# Side-chain swaps in a minibinder against an Rrf2 family regulator

The target was an Rrf2 family transcriptional regulator from Alistipes.

Target sequence: MLSKKTRYAILALASLAREFGNGPVPISRIAGDEHIPQRFLEGILLELKNGGVLGSVRGKAGGYYLSRDPGEVTLCDVVTRFEGTAGMLACASGRTGCSCEFSKEESLCKIRASFADIHRKMTEMLSGVTLRDLV

Starting binder sequence: PDNFDVIAEILAPHASPRVMRRFAAPARSLRRALRRYARRAGRRHRRIFDAYARTLGSMLRIFDRYLSQ

Here is the predicted structure of the unmutated complex.
Amino acid sequence: MLSKKTRYAILALASLAREFGNGPVPISRIAGDEHIPQRFLEGILLELKNGGVLGSVRGKAGGYYLSRDPGEVTLCDVVTRFEGTAGMLACASGRTGCSCEFSKEESLCKIRASFADIHRKMTEMLSGVTLRDLV
Amino acid sequence: PDNFDVIAEILAPHASPRVMRRFAAPARSLRRALRRYARRAGRRHRRIFDAYARTLGSMLRIFDRYLSQ
């Protein structure tokens, strides 16, 4: 369910959490340490910056840094950013307008309730771990 | 290819036993719910629920290995 992009995002954020407060970390160092293709990592870090999780410094001594305390960023925050609210079970978000199996009449209420319960439990599970827990 | 194994692989080397247990408890609850819903679901939903339950089981076995040390 989590894309390769989300997996690499979690690894990169763990790397940056280890350096929290120690200044920007060069992209090449993150890529090397976590074995992430650098070009793919560049896109991931930009998305995280645009989402307000990372800041960046330009120049030779520049790089990326966590702009929020690692204890304030949960795995749920990261997963929902890259997978969306419904990322783990697209129809489990409880959203109306999903064109998938939710439209089946036989047990629409029971199906929706099951997916809502699963989504709630997944959210609880992922919200219980922060980036500080990965350091 | 499911994501729960990856989360365990990231967590287990770095997380304390307390953190692993904190993650494992809701994971077990979720796995039980998935298995319960799979027994009552139609074929397609059963496959989805079973797949998630298997991946959570794999994740929990990884945690159990680290916690038993």
């Amino acid at each position: 369910m989590l894309s390769k992009k989300t997996r690499y995002a979690i690894l990169a954020l763990a790397s940056l959490a280890r350096e929290f407060g120690n200044g920007p970390v060069p992209i090449s160092r993150i890529a090397g340490d976590e074995h992430i293709p650098q070009r793919f990592l560049e896109g991931i870090l930009l998305e995280l910056k645009n989402g307000g999780v990372l800041g960046s410094v330009r120049g030779k001594a520049g790089g990326y840094y966590l702009s929020r305390d690692p204890g304030e960023v949960t795995l749920c925050d990261v997963v929902t950013r890259f997978e969306g609210t419904a990322g783990m079970l697209a129809c489990a978000s409880g959203r109306t307008g999903c064109s998938c199996e939710f439209s089946k009449e036989e047990s629409l209420c029971k199906i929706r309730a099951s997916f809502a319960d699963i989504h709630r439990k997944m959210t609880e599970m992922l919200s219980g771990v922060t980036l500080r827990d990965l350091v | 290819p499911d994501n729960f194994d990856v989360i365990a692989e990231i967590l287990a080397p770095h997380a304390s036993p307390r953190v692993m247990r904190r993650f494992a408890a809701p994971a077990r609850s979720l796995r039980r719910a998935l298995r319960r819903y799979a027994r009552r679901a139609g074929r397609r939903h059963r496959r989805i629920f079973d797949a998630y339950a298997r991946t959570l089981g794999s994740m929990l076995r990884i945690f159990d290995r680290y916690l038993s040390q």

All structures and binding outcomes described here were predicted by computation, and none was measured.

## Helices 1 and 2 along the target's C-terminal stretch

Once V19R+A33Q was in place, the binder was predicted to bind more loosely than the starting design. In binder helix 2, Val19 had rested against target Asp133 and Ala33 against target Lys121. Arg19 only grazed target Gly128, and Gln33 found no steady partner. The binder also shifted, drawing its Pro26 away from target Glu124 and its Ala27 away from target Met125. The longer polar side chains may have fitted this face poorly, though neither swap was tested alone. The starting design remained the current lead.

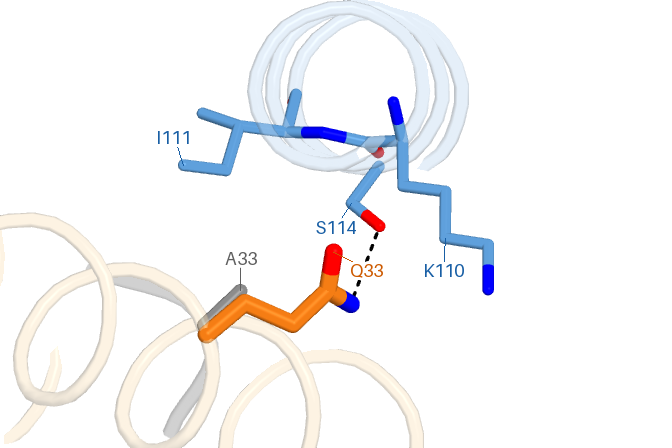
A33Q near target Lys110, Ile111 and Ser114, with the old binder laid onto the new pose, the old side chain gray, the new one orange and target residues blue. Dashes in these pictures mark polar contacts in a single prediction; some don't hold up in repeat predictions, and the text doesn't count them.

Per the model, H14R probably raised affinity by a large margin. His14, in binder helix 1, had touched target Leu134 and Val135. Arg14 kept Leu134 and formed a salt bridge with target Glu34. Reaching that acid with a long, positive side chain apparently outweighed both the like charge of nearby target Arg18 and some lost packing at binder Pro26, Ala27 and Tyr52. This mutant became the current lead.

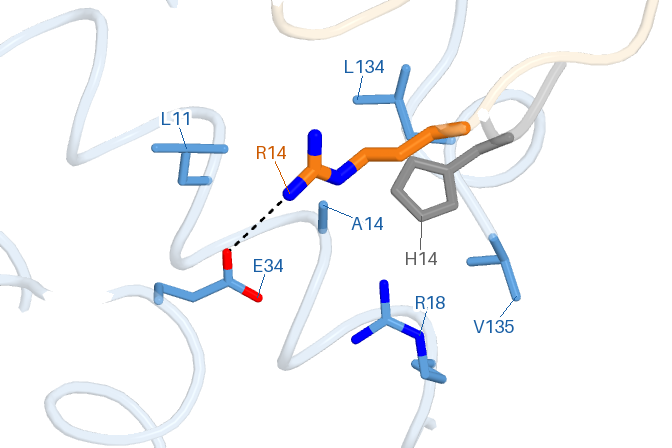
H14R among target Arg18, Glu34, Leu134 and Val135.

## Helix 3 near target Glu101 and Phe115

When R44L was put into the binder, predicted affinity held. Arg44 in binder helix 3 had made a salt bridge with Glu101 in a target loop, whereas Leu44 had no lasting contact. The bridge seemed to be worth little, as is common for charge pairs exposed to water. The swap was not kept.

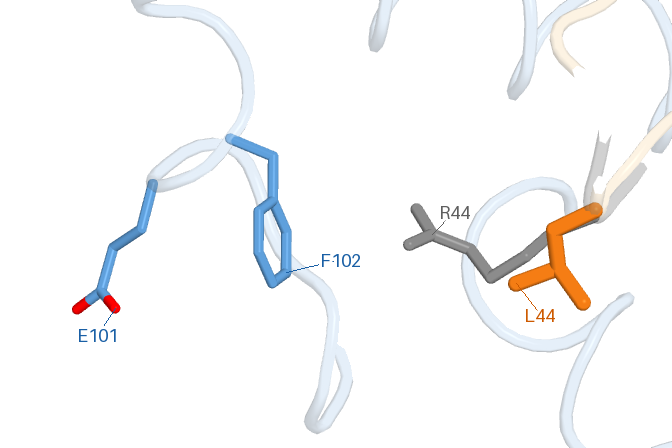
R44L beside target Glu101 and Phe102.

After F49W, the modelled binder held the target about as tightly as the current lead did. Phe49 in binder helix 3 had lain against target Phe115 and Ile118, and Trp49 retained both while reaching target Leu89. This hydrophobic patch appeared to accept a larger ring without rewarding it, and Phe49 stayed.

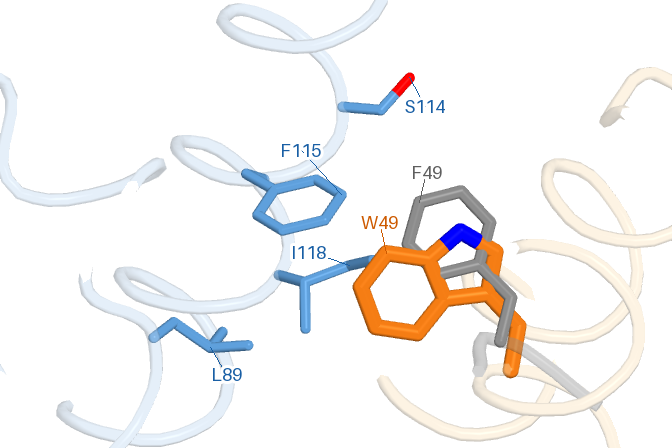
F49W with target Leu89, Ser114, Phe115 and Ile118.

## The target helices around Arg7 and Asp117

The next mutant was I10M, and it diminished predicted binding. In binder helix 1, Met10 met the same target residues as the isoleucine had: Arg7, Ile10 and Leu11. The contacts therefore did not explain the loss, though a flexible methionine may cost more to hold still than a branched isoleucine. The current lead was unchanged.

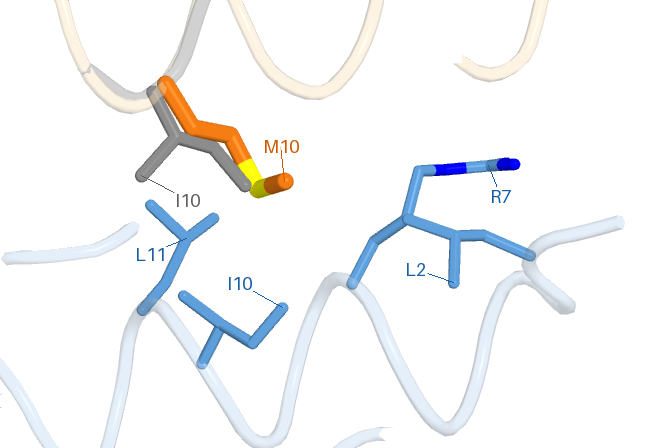
Binder swap I10M against target Leu2, Arg7, Ile10 and Leu11.

Once A33D+Y37Q was introduced, the binder was predicted to bind far more loosely. In binder helix 2, Asp33 replaced alanine's packing against target Lys121 with a salt bridge. Binder Tyr37 had covered target Ser114, Asp117 and Ile118 and hydrogen-bonded to Asp117, while Gln37 offered only a hydrogen bond to Ser114. Losing the ring was a plausible cause, but the pairing left the share of each swap unknown. Both were dropped.

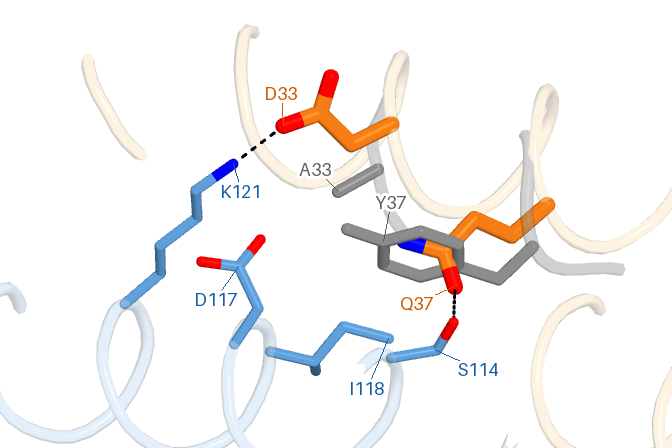
A33D+Y37Q facing target Ser114, Asp117, Ile118 and Lys121.

## Charged and polar contacts across the binder helices

According to the model, R44M probably left affinity unaltered. Like leucine before it, binder Met44 gave up the salt bridge to target Glu101 and found nothing steady in return. This supported the inference that the bridge contributed little. The current lead kept Arg44.

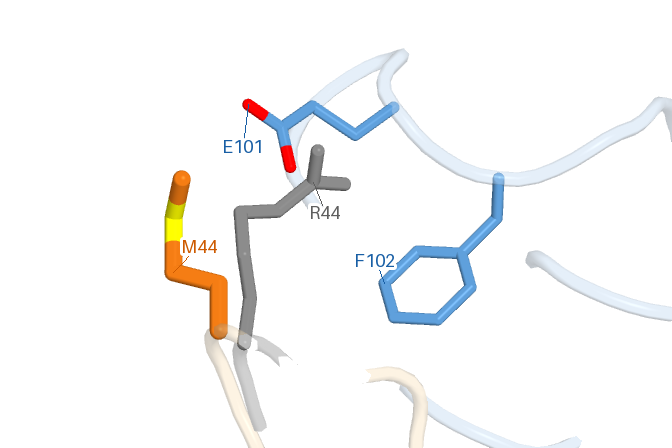
R44M beside target Glu101 and Phe102.

When R14V+H45Y went into the binder, predicted affinity fell sharply. Binder Arg14 had paired with target Glu34, and His45 in binder helix 3 had sat against target Phe102, Ile111 and Phe115. The mutant could not be placed reliably on the target, so its new contacts were unknown. Valine could not have kept the salt bridge, and tyrosine might have crowded its site, but neither effect was isolated. The pair was discarded.

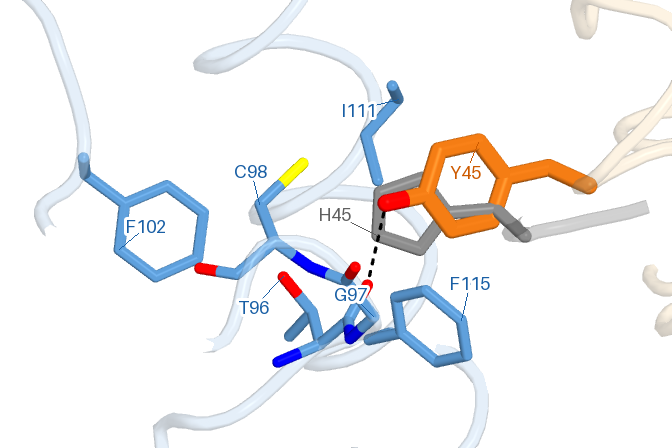
H45Y with target Cys98, Phe102, Ile111 and Phe115.

After Y37F, the binder was expected to hold the target more loosely than the current lead did. Binder Phe37 still lay against target Ser114 and Ile118 and added Ile111 and Phe115, but it lost both the packing and the hydrogen bond with target Asp117. Since the swap removed only a hydroxyl, that polar link seemed to matter more than the extra hydrophobic contact. Tyr37 was retained.

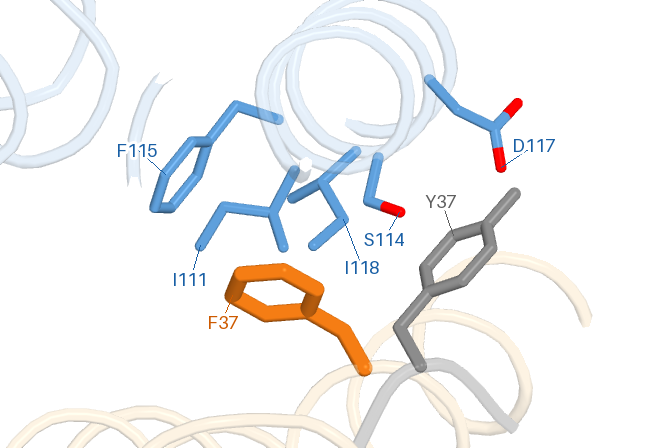
Y37F among target Ile111, Ser114, Phe115, Asp117 and Ile118.

## The hydrophobic surface around target Met125 and Leu75

M59V was examined next, and computed binding was essentially unaffected. Met59 in binder helix 3 had only brushed target Met125, and the shorter Val59 made no steady contact. Binder Phe23 also lost touch with target Leu126, at no evident cost. Position 59 looked peripheral, and the swap was not carried forward.

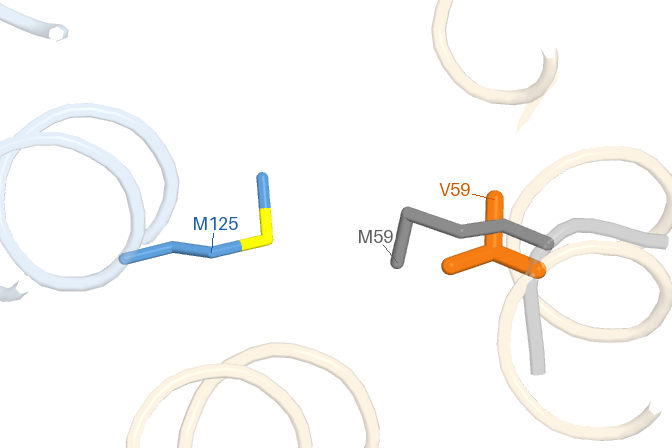
M59V near target Met125.

Once D2I+F23M was in place, the binder was predicted to bind more tightly. Asp2, in the binder's N-terminal loop, had lacked a steady partner, while Ile2 lightly touched target Met1, Leu2, Met88 and Met122. In binder helix 2, Met23 kept phenylalanine's contacts with target Met125 and Val129 but not Leu126. Replacing a charge beside a hydrophobic patch may have helped, as may a more pliable side chain at position 23, and the two could not be separated. This mutant became the current lead.

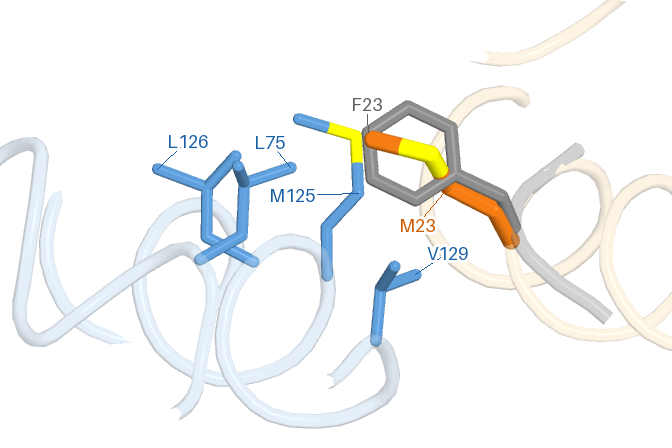
F23M with target Leu75, Met125, Leu126 and Val129.

Per the model, I7L+A15L probably boosted affinity. In binder helix 1, Leu7 kept isoleucine's contact with target Leu2 and also reached target Leu75. In the following binder loop, Ala15 had scarcely met target Asp133, whereas Leu15 settled against both Asp133 and Leu134. Binder Leu11 meanwhile traded target Leu134 for Leu75, and binder Ala27 regained target Met125. Fuller hydrophobic packing was a likely reason, with the credit belonging to the pair. Both swaps entered the current lead.

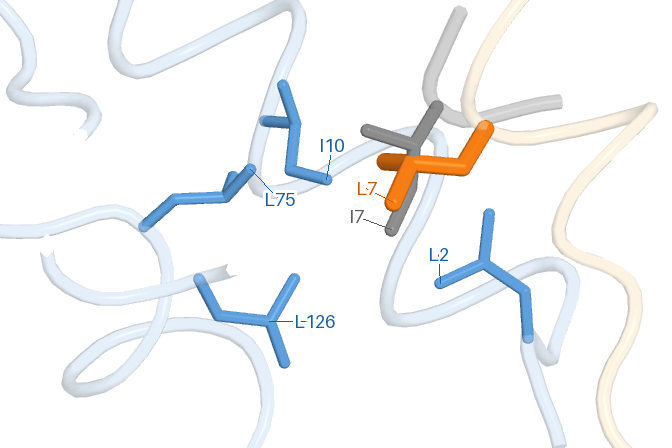
I7L with target Leu2, Ile10, Leu75 and Leu126.

## Contacts with target Glu34, Asp117 and Phe102

When R14T+Y37Q was put into the binder, predicted affinity fell. Binder Thr14 still touched target Leu134 but had no salt bridge to Glu34. Binder Gln37 hydrogen-bonded to target Ser114 and lay against Ser114 and Ile118, but lost Asp117. The binder had thus given up its links to both acids, each of which the earlier single swaps suggested was useful. The current lead stood.

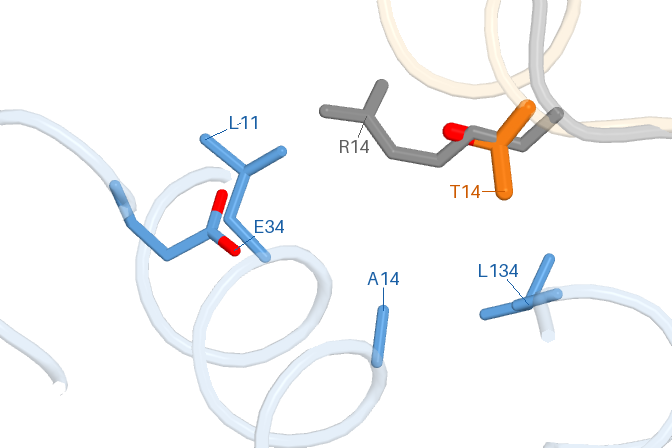
R14T among target Leu11, Ala14, Glu34 and Leu134.

After P26N+H45L, the modelled binder gripped the target about as tightly as the current lead did. In binder helix 2, Asn26 kept proline's contact with target Met125 but not Glu124. Binder Leu45 met target Phe102 and Phe115 just as histidine had. The salt bridge from binder Arg22 to target Asp133 disappeared, along with some nearby packing. Both positions seemed tolerant, although opposing effects could have cancelled. Neither swap was kept.

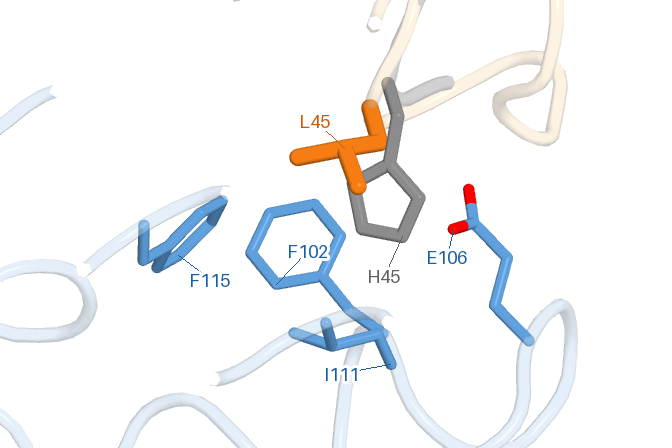
H45L with target Phe102, Glu106, Ile111 and Phe115.

## Interface edges near target Arg7 and Met125

The mutant V6A+M59E was examined, and predicted binding was greatly diminished. Val6 in binder helix 1 had leaned on target Arg7, while Ala6 only skimmed target Leu2 and Arg7. Binder Glu59 lost methionine's light touch on target Met125. Binder Leu7 and Ala27 also parted from target Leu75 and Met125, respectively, and new contacts at binder Ile2 and His45 apparently did not compensate. Because valine at position 59 had been harmless without any steady contact, the added charge or the thinner packing at position 6 seemed likelier causes. The mutant was set aside.

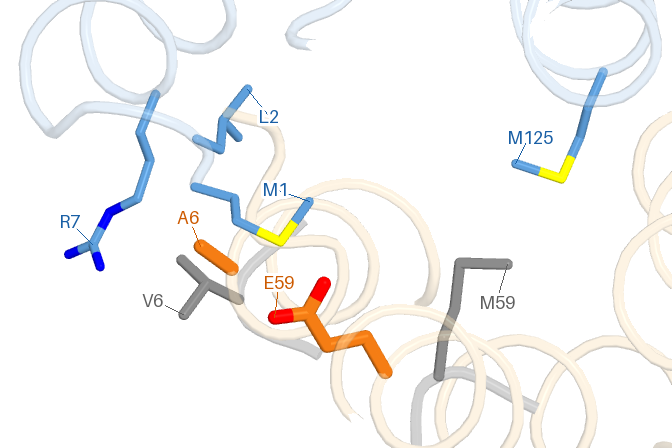
V6A+M59E with target Met1, Leu2, Arg7 and Met125.

Once M20L was made, the binder was predicted to bind much as before. Neither methionine nor leucine at this site in binder helix 2 touched the target steadily, which fitted the outcome. Elsewhere, binder Met59 gained packing against target Met125 and binder Leu7 lost target Leu75. The current lead kept Met20.

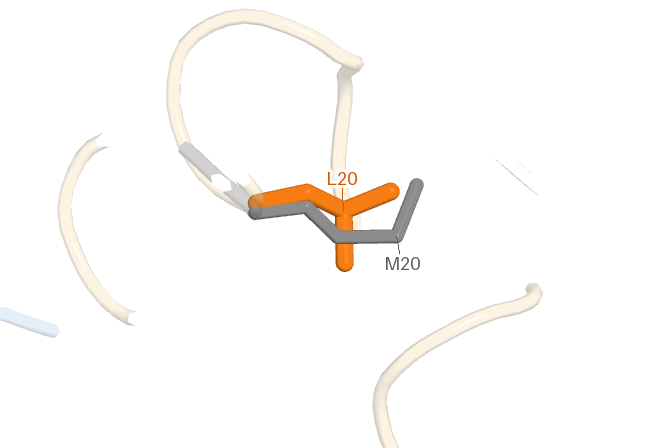
M20L, with no target residue close enough to be drawn.

By the model's estimate, L56I+M59Y probably lowered affinity. In binder helix 3, Leu56 had pressed against target Met125, which Ile56 hardly reached. Binder Tyr59 made fuller contact with Met125 than methionine had, but binder Met23 lost its own. The ring may have disturbed the packing around Met125, or isoleucine's branching may have suited position 56 poorly. Neither swap was carried forward.

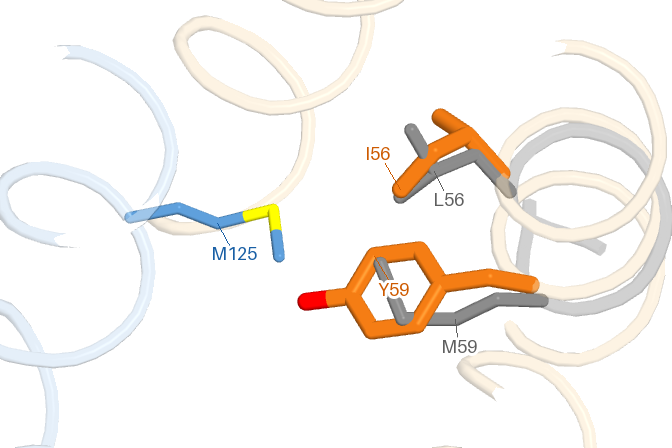
L56I+M59Y around target Met125.

## The whole interface

The best design carried D2I+I7L+H14R+A15L+F23M. It was predicted to bind far better than the starting design, and its interface was modelled with confidence.

Final binder sequence: PINFDVLAEILAPRLSPRVMRRMAAPARSLRRALRRYARRAGRRHRRIFDAYARTLGSMLRIFDRYLSQ

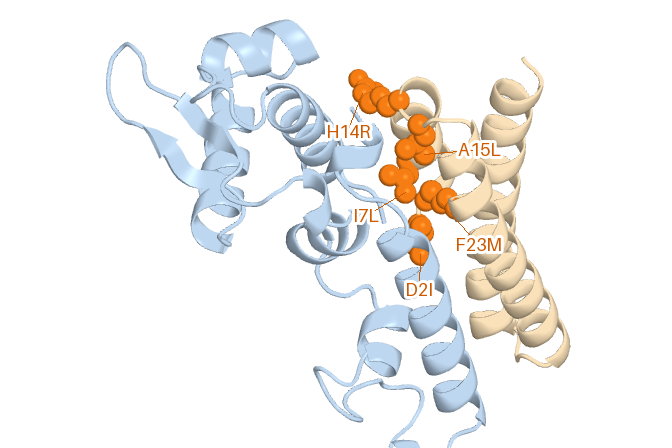
The whole final complex, with the target pale blue, the binder pale orange and the side chains that differ from the start as orange spheres.

The predictions favored a broad hydrophobic face with well-placed polar anchors. Single swaps gave the clearest support to binder Arg14, which reached target Glu34, to binder Tyr37, whose hydroxyl bonded to target Asp117, and to isoleucine over methionine at binder position 10. The pairs Ile2 with Met23 and Leu7 with Leu15 were also favored, placing nonpolar binder side chains near target Leu2, Leu75, Met125 and Leu134. Binder Phe4, Leu30, Leu34, Phe49, Tyr52 and Leu56 covered the target helix bearing Phe115, Ile118, Met122 and Met125, although most of them were never varied.

The predictions were largely indifferent to the single swaps tried at binder positions 20, 44, 49 and 59, so a salt bridge or an added contact did not always count. They argued against removing the Arg14 charge or the Tyr37 hydroxyl. On the weaker evidence of paired swaps, they also disfavored longer polar side chains at binder positions 19 and 33, shrinking Val6 while placing an acid at 59, and reshaping positions 56 and 59 around target Met125.